The target was a PadR family transcriptional regulator from Micromonosporaceae.

Target sequence: MIVGGGSDDSAERQAQLLRGCLDMCLLALLAAEPAHGYELVRRLDSAGFGSVSYGTVYPLITRLHRLGLVDNSLRPSPSGPPRKVYRVTDAGHDRLRAWREQWVQFAGVVNETLAARPPNRGDDHEHVDADR

The binder was an antibody Fv, numbered here sequentially along each chain.

Starting design: VH: QVQLVESGGGLVKPGGSLRLSCVSSGFDSDDDYMSWVRQAPGGGLEWVANIDYDGTYKYYVDSVKGRFTSSRDNTKNSLFLQLNSLRAEDTGIYYCTRYFPDESNWGQGTLVTVSS VL: DVVLTQSPLSLPVILGQPASISCRSSQSLIEADGDTSLNWFQQRPGQSPRRLIYKVSNRDSGVPERFSGSGSGTDFTLEISRVEAEDVGIYYCMQFNIYSETFGQGTKVEIK

Predicted starting complex, target first:
């Protein structure tokens, strides 16, 4: 987690990045193990994303459910009647594979863009040492 | 309609014990996250404890750790707070609360008085 | 440890006039997702608290439009655009997360 005065811009950027992939991350966590919504907040924190509001997680899970990517199952509860947990459907597993591939391609483009060196004032940076 | 009804308050001497109960009805959420909040006479609100939907995770304010224990019995829609080693500063109205992102519910409270 | 400090602690108001309550946090309440679980509660005399505002600026169902919340980071404000007699009571800001809840000290609103 990044904190500090000038890091208000850094924290806002980190939040923007997280919001762009949070549904994929939730689906991946559920694919690893079915969970109740509050458990997902805890798992996100444990994974290193920091504190993510339940008010953000719950609507996303509800949307994944409406899209048929997760469904409800009942898990025995030591405190009483079986409790609803979310699990990934077959469609959800297919979507997660597609999202994972899309992420890898996107991240690759970003990484290549970030690694692009500034142009020199001359021609020698145009020589590529790839032997093909 | 959502209802939360606390009970079990009363007058007790310092060092004594009480068991508070909260019976809930009128909501169909499996994402039920419950808390206890207290209010001293003439004072403000203080969070005391919470408990997740099945009782696996529980957290307490430092001043009550080791003395108070939260639990629940979902077959009876009941939340409990066991108050041990009570002190005068624990005196107040104890509310059972439910927090959901776009919905918040509070009971009427039960009075705990710790006095010799 | 988050500490919420409200000001003023006592707020005499005139019916029909605006009123404003400040809540300052000892540390930023911006969470990893950019959200802030900062709430406002009202406790009328002899009643249990009820939530008015969640996530800084969202009114709960049934809360009159004269109540609005704003702010970010460490500084938050509850505004009542036109105070009515039923608005008498104590107002609390509160920070929620799944590990703990923190309340401000309260602001008593009363009619002059």
């Amino acid at each position: 987690m990044i904190v500090g005065g000038g890091s208000d811009d850094s924290a806002e950027r980190q939040a923007q990045l997280l919001r762009g992939c949070l549904d994929m991350c939730l689906l991946a966590l559920l694919a690893a193990e079915p969970a109740h919504g509050y458990e997902l907040v805890r798992r996100l924190d444990s994974a290193g994303f920091g504190s993510v509001s339940y008010g953000t997680v719950y609507p996303l899970i509800t949307r994944l459910h409406r899209l048929g990517l997760v469904d409800n199952s009942l898990r025995p509860s030591p405190s009483g009647p079986p409790r609803k947990v979310y699990r990934v459907t077959d469609a959800g597993h297919d979507r997660l594979r597609a999202w994972r591939e899309q992420w890898v391609q996107f991240a690759g483009v970003v990484n290549e863009t970030l690694a692009a060196r500034p142009p020199n004032r001359g021609d020698d940076h145009e020589h590529v040492d790839a032997d093909r | 309609q959502v209802q939360l009804v606390e009970s079990g308050g009363g007058l007790v001497k310092p060092g004594g014990s009480l068991r508070l109960s909260c019976v809930s009805s009128g909501f169909d959420s499996d994402d039920d996250y419950m808390s206890w909040v207290r209010q001293a006479p003439g004072g403000g609100l203080e969070w005391v404890a919470n408990i997740d939907y099945d009782g696996t995770y529980k957290y307490y304010v430092d001043s009550v750790k080791g003395r108070f224990t939260s639990s629940r019995d979902n077959t009876k829609n009941s939340l409990f707070l066991q108050l041990n080693s009570l002190r005068a500063e624990d005196t107040g109205i104890y509310y059972c609360t439910r927090y959901f992102p776009d919905e918040s519910n509070w009971g009427q409270g039960t009075l705990v008085t710790v006095s010799s | 440890d988050v500490v919420l400090t409200q000001s003023p602690l006592s707020l005499p108001v005139i019916l029909g006039q605006p009123a404003s309550i400040s809540c300052r946090s000892s540390q930023s309440l911006i969470e990893a997702d950019g959200d802030t679980s900062l709430n406002w509660f009202q406790q009328r005399p002899g009643q249990s608290p009820r939530r008015l505002i969640y996530k800084v600026s969202n009114r709960d169902s049934g809360v009159p439009e004269r109540f609005s919340g704003s702010g970010s980071g460490t500084d938050f404000t509850l505004e009542i655009s036109r105070v009515e007699a039923e608005d008498v009571g104590i107002y609390y800001c509160m920070q929620f997360n799944i590990y703990s809840e923190t309340f401000g000290q309260g602001t008593k609103v009363e009619i002059k």

The target's site centered on a helix bearing Y38, R42 and D45, followed by the F49–S53 loop and a helix bearing Y54 and T56. To one side, the strand residues R75 and R83 flanked another loop. All structures and binding outcomes here were computed, not measured. Each trial was compared with the template, the best design up to that point.

## Trial 1

The model indicated that VH S29L with VL Y99V greatly weakened the interface. VH S29, in CDR-H1, had only grazed target R83, whereas VL Y99, in CDR-L3, had hydrogen-bonded to target D45. Valine could not supply that bond, a plausible cost, but the variant had no reliable placement in which to check.

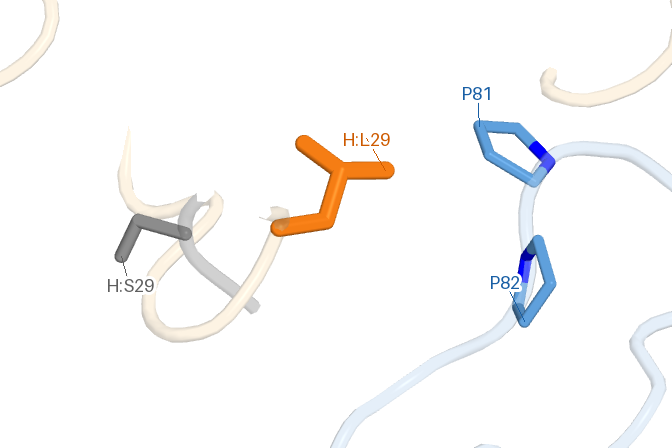
VH S29L near target P81 and P82, with the old side chain gray, the new one orange and target residues blue. Dashes in these pictures mark polar contacts in a single prediction; some don't hold up in repeat predictions, and the text doesn't count them.

## Trial 2

The VH Y33W and Y53F variant was predicted to bind far worse. VH Y33 had rested against target Y38, and VH Y53, in CDR-H2, had hydrogen-bonded to target E39 and R75. The added bulk at 33 or the missing hydroxyl at 53 may have been responsible; the modeled complex was too uncertain to tell.

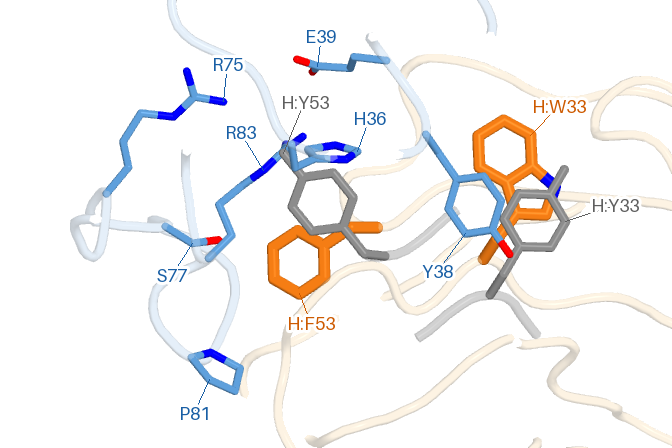
VH Y53F and Y33W with target H36, Y38, E39, R75 and R83.

## Trial 3

The computed effect of VH D28T with VL D35E was favorable, and both entered the template. VH 28 made no lasting contact in either form. In CDR-L1, the longer glutamate gave up the aspartate's hydrogen bonds to target S53 and T56. Elsewhere, VH Y57 gained a hydrogen bond to target R42 and VL E31 met target S51, so the benefit may have been indirect.

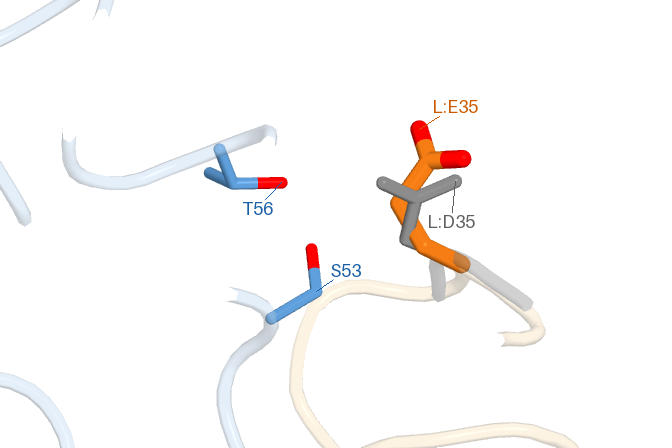
VL D35E beside target S53 and T56.

## Trial 4

Compared with the template, VL A32D with Y99F was predicted to reduce affinity sharply, and no dependable pose emerged. VL A32 had lain against target G50, its backbone bonded to that of S51. A charge may have suited this close approach poorly, and phenylalanine lacked the hydroxyl with which VL Y99 could bond to target D45.

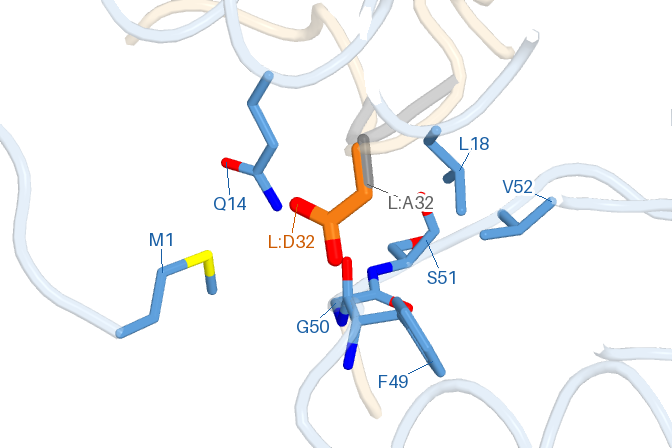
VL A32D, overlaid on the template's pose, near target L18, F49, G50 and S51.

## Trial 5

VH Y33I with VL D33T likely disfavored complex formation. The isoleucine still touched target Y38. The threonine kept contact with target V52 and T56 and reached L18, but lost the aspartate's hydrogen bonds to S53 and T56. Although VL E31 formed bonds to those residues instead, the result suggested that a carboxylate at VL 33 served them better.

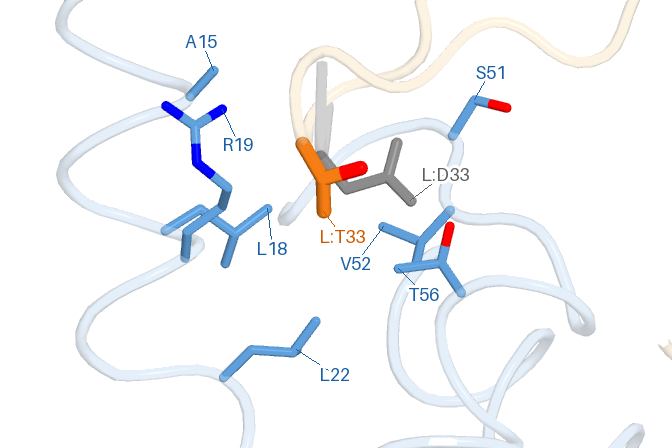
VL D33T among target L18, R19, V52 and T56.

## Trial 6

According to the model, VH D32S with VL S28G severely weakened the interface, leaving the Fv without a credible position. VH D32 had only brushed target H36 and Y38, and VL S28 had no persistent contact. The contacts did not explain the loss, though altered loop shapes were a possibility.

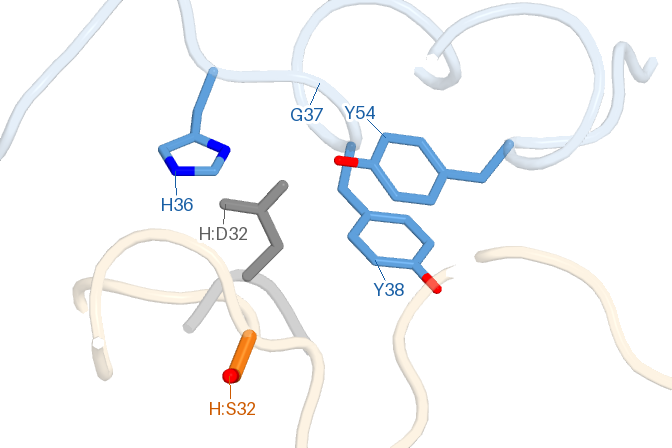
VH D32S, overlaid on the template's pose, near target H36, Y38 and Y54.

## Trial 7

The variant carrying VH P101F and VL E31G was expected to bind better, and became the template. In CDR-H3, proline had met target Y54 and G55; phenylalanine lay against Y54 and Y58 and made a backbone hydrogen bond to Y38. Glycine surrendered the glutamate's bond to the target S53 backbone, while VL I30 reached target A11 and VH D31 bonded to the target G37 backbone. A larger nonpolar surface among the tyrosines plausibly helped, though neither substitution was tested alone.

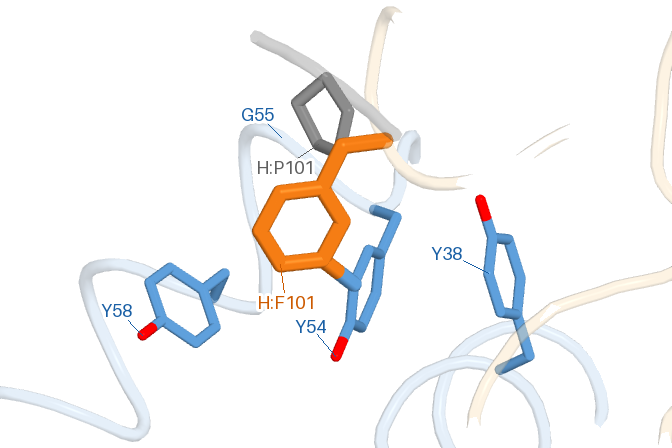
VH P101F with target Y38, Y54, G55 and Y58.

## Trial 8

VH F101L with VL I30L had essentially no effect on predicted binding, and the template was retained. The VH leucine still covered target Y54 and Y58, and the VL leucine still met A11. Hydrogen bonds to target Y38 from VH 101 and D31 disappeared at little apparent cost. Nonpolar bulk at VH 101 therefore seemed to matter more than aromaticity.

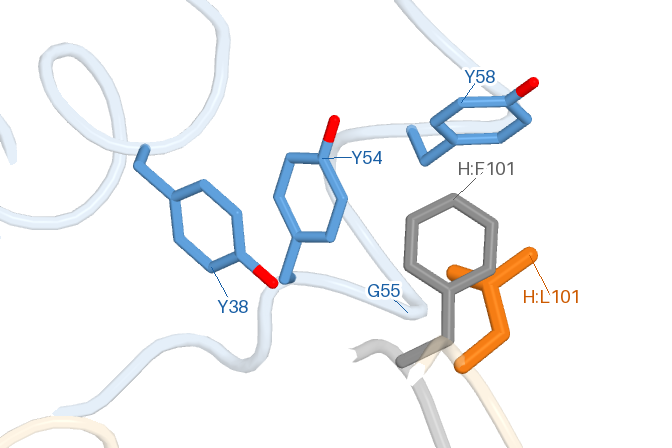
VH F101L with target Y38, Y54, G55 and Y58.

## Trial 9

Relative to the template, VH Y53W with VL D33S was predicted to lower affinity greatly. Tryptophan kept the contact with target R83 and added P81. Serine, shorter and uncharged, lost the aspartate's hold on target V52, S53 and T56, making only a backbone hydrogen bond to R19. The binding pose also shifted, perhaps because that anchor was gone or because the larger ring needed room.

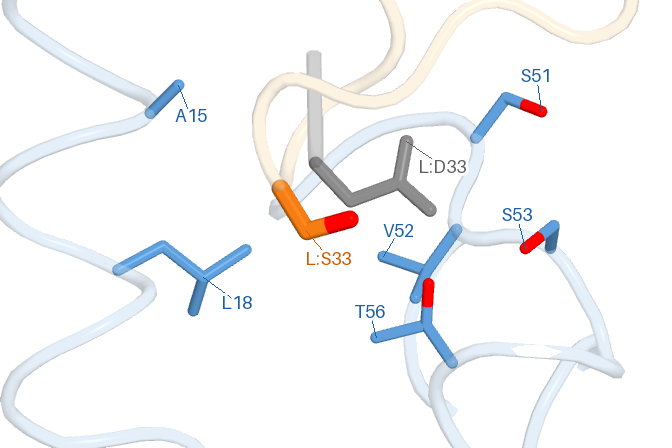
VL D33S near target V52, S53 and T56.

## Trial 10

VL S28T with Y99W likely made complex formation less favorable. Position 28 stayed clear of the target. Tryptophan preserved the hydrogen bond to target D45 and added contact with R42, so lost contacts did not account for the decline. A hydrogen-bond donor at VL 99 was evidently no guarantee of a good fit.

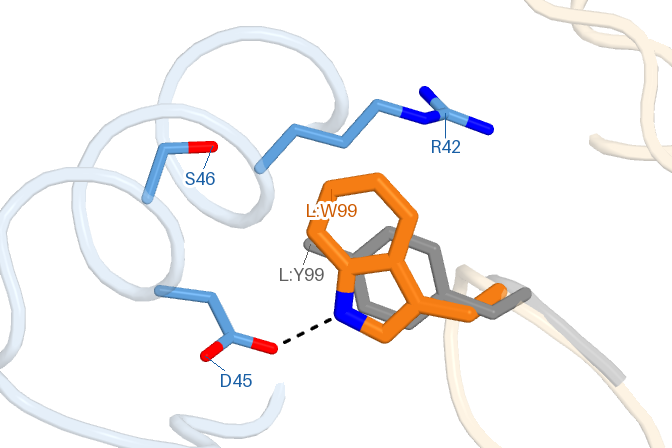
VL Y99W beside target R42, D45 and S46.

## Trial 11

The model indicated a weaker interface for VH D31H with F101Y. VH D31, in CDR-H1, had hydrogen-bonded to target H36 and Y54 and to the backbone of G37 and Y38, an arrangement well suited to a compact carboxylate. Histidine merely touched Y54. The new tyrosine lost its hold on target Y38 and Y54 and lay against G55, Y58 and P59. Scattered gains elsewhere apparently did not repay the lost polar network.

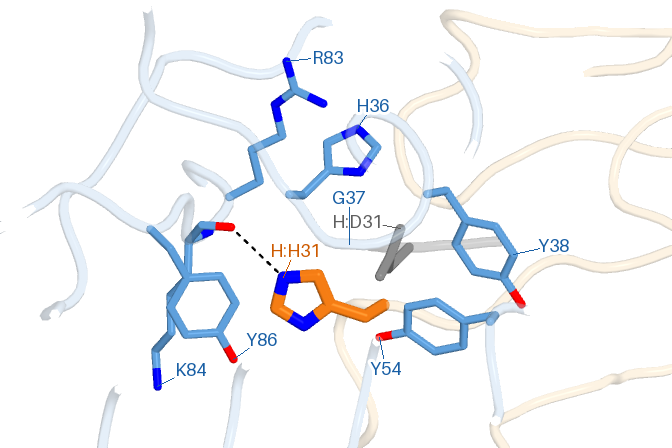
VH D31H among target H36, G37, Y38 and Y54.

## Trial 12

The VL A32N and D33L variant was predicted to bind much more weakly and could not be placed with confidence. Both original residues had gripped target G50–T56. Asparagine may have crowded the backbone pairing with S51, and leucine had no polar side-chain atoms to offer S53 and T56.

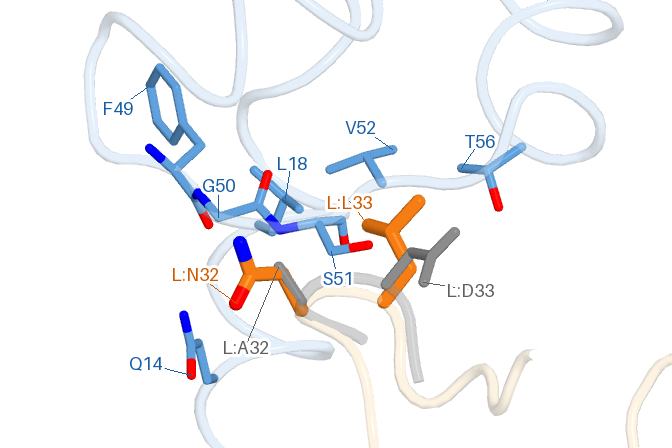
VL D33L and A32N, overlaid on the template's pose, near target G50, S51, V52 and T56.

## Trial 13

The predicted effect of VL F96N with E101M was favorable, and both were carried forward. Neither CDR-L3 position held the target before or after, and the only interface change noted was that VH D31 lost its packing against target Y38. The contacts left the gain unexplained; an effect on loop conformation was conceivable.

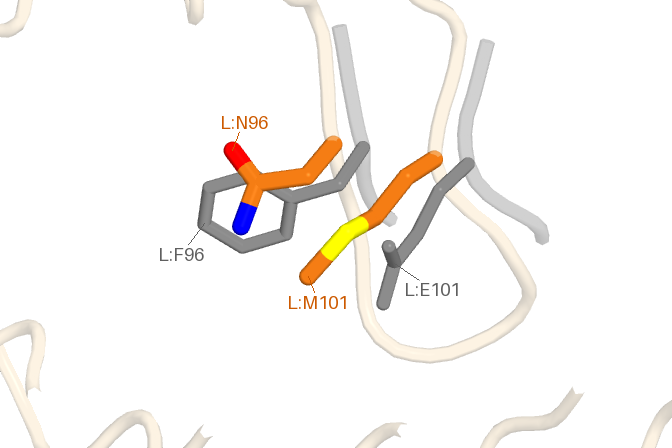
VL F96N and E101M, with no target residue close enough to be drawn.

## Trial 14

Against the template, VH G55F with VL A32M was predicted to reduce affinity steeply. Methionine kept the backbone bond to target S51 and reached I2, Q14, L18 and F49, while VH 55 still only skimmed target S79. However, VH D54 lost its salt bridge to target R75, despite gaining a bond to H36, and VH D30 and Y53 released target R83. Either larger side chain may have disturbed this arginine-facing edge.

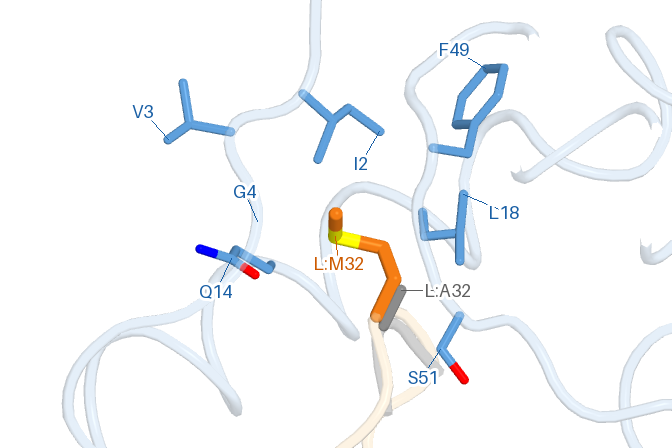
VL A32M near target I2, Q14, L18 and F49.

## The resulting design

The best design came from trial 13 and carried VH D28T and P101F with VL E31G, D35E, F96N and E101M. It was predicted to bind far better than the start, with moderate confidence in its modeled interface.

Final design: VH: QVQLVESGGGLVKPGGSLRLSCVSSGFTSDDDYMSWVRQAPGGGLEWVANIDYDGTYKYYVDSVKGRFTSSRDNTKNSLFLQLNSLRAEDTGIYYCTRYFFDESNWGQGTLVTVSS VL: DVVLTQSPLSLPVILGQPASISCRSSQSLIGADGETSLNWFQQRPGQSPRRLIYKVSNRDSGVPERFSGSGSGTDFTLEISRVEAEDVGIYYCMQNNIYSMTFGQGTKVEIK

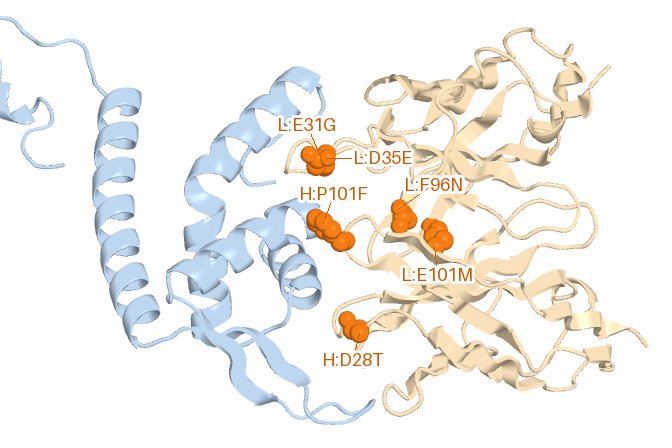
The final complex, with the target pale blue, the binder pale orange and side chains that differ from the start as orange spheres.

The predictions favored short acidic side chains at the polar anchors: VH D31 for target H36, Y54 and the G37–Y38 backbone, and VL D33 for target S53 and T56. VH D54, never varied, formed salt bridges with target R75 and R83. Phenylalanine or leucine suited VH 101 beside target Y54, and a small alanine suited VL 32 against G50 and S51. Tyrosines remained the preferred residues at VH 33, VH 53 and VL 99, facing target Y38, R83 and D45 respectively, while VH Y57 and VL I98 covered R42.

Because substitutions came in pairs, these preferences were inferences. The predictions argued against removing the anchoring carboxylates, enlarging VL 32 or replacing those tyrosines, even where a bulkier residue made additional contact.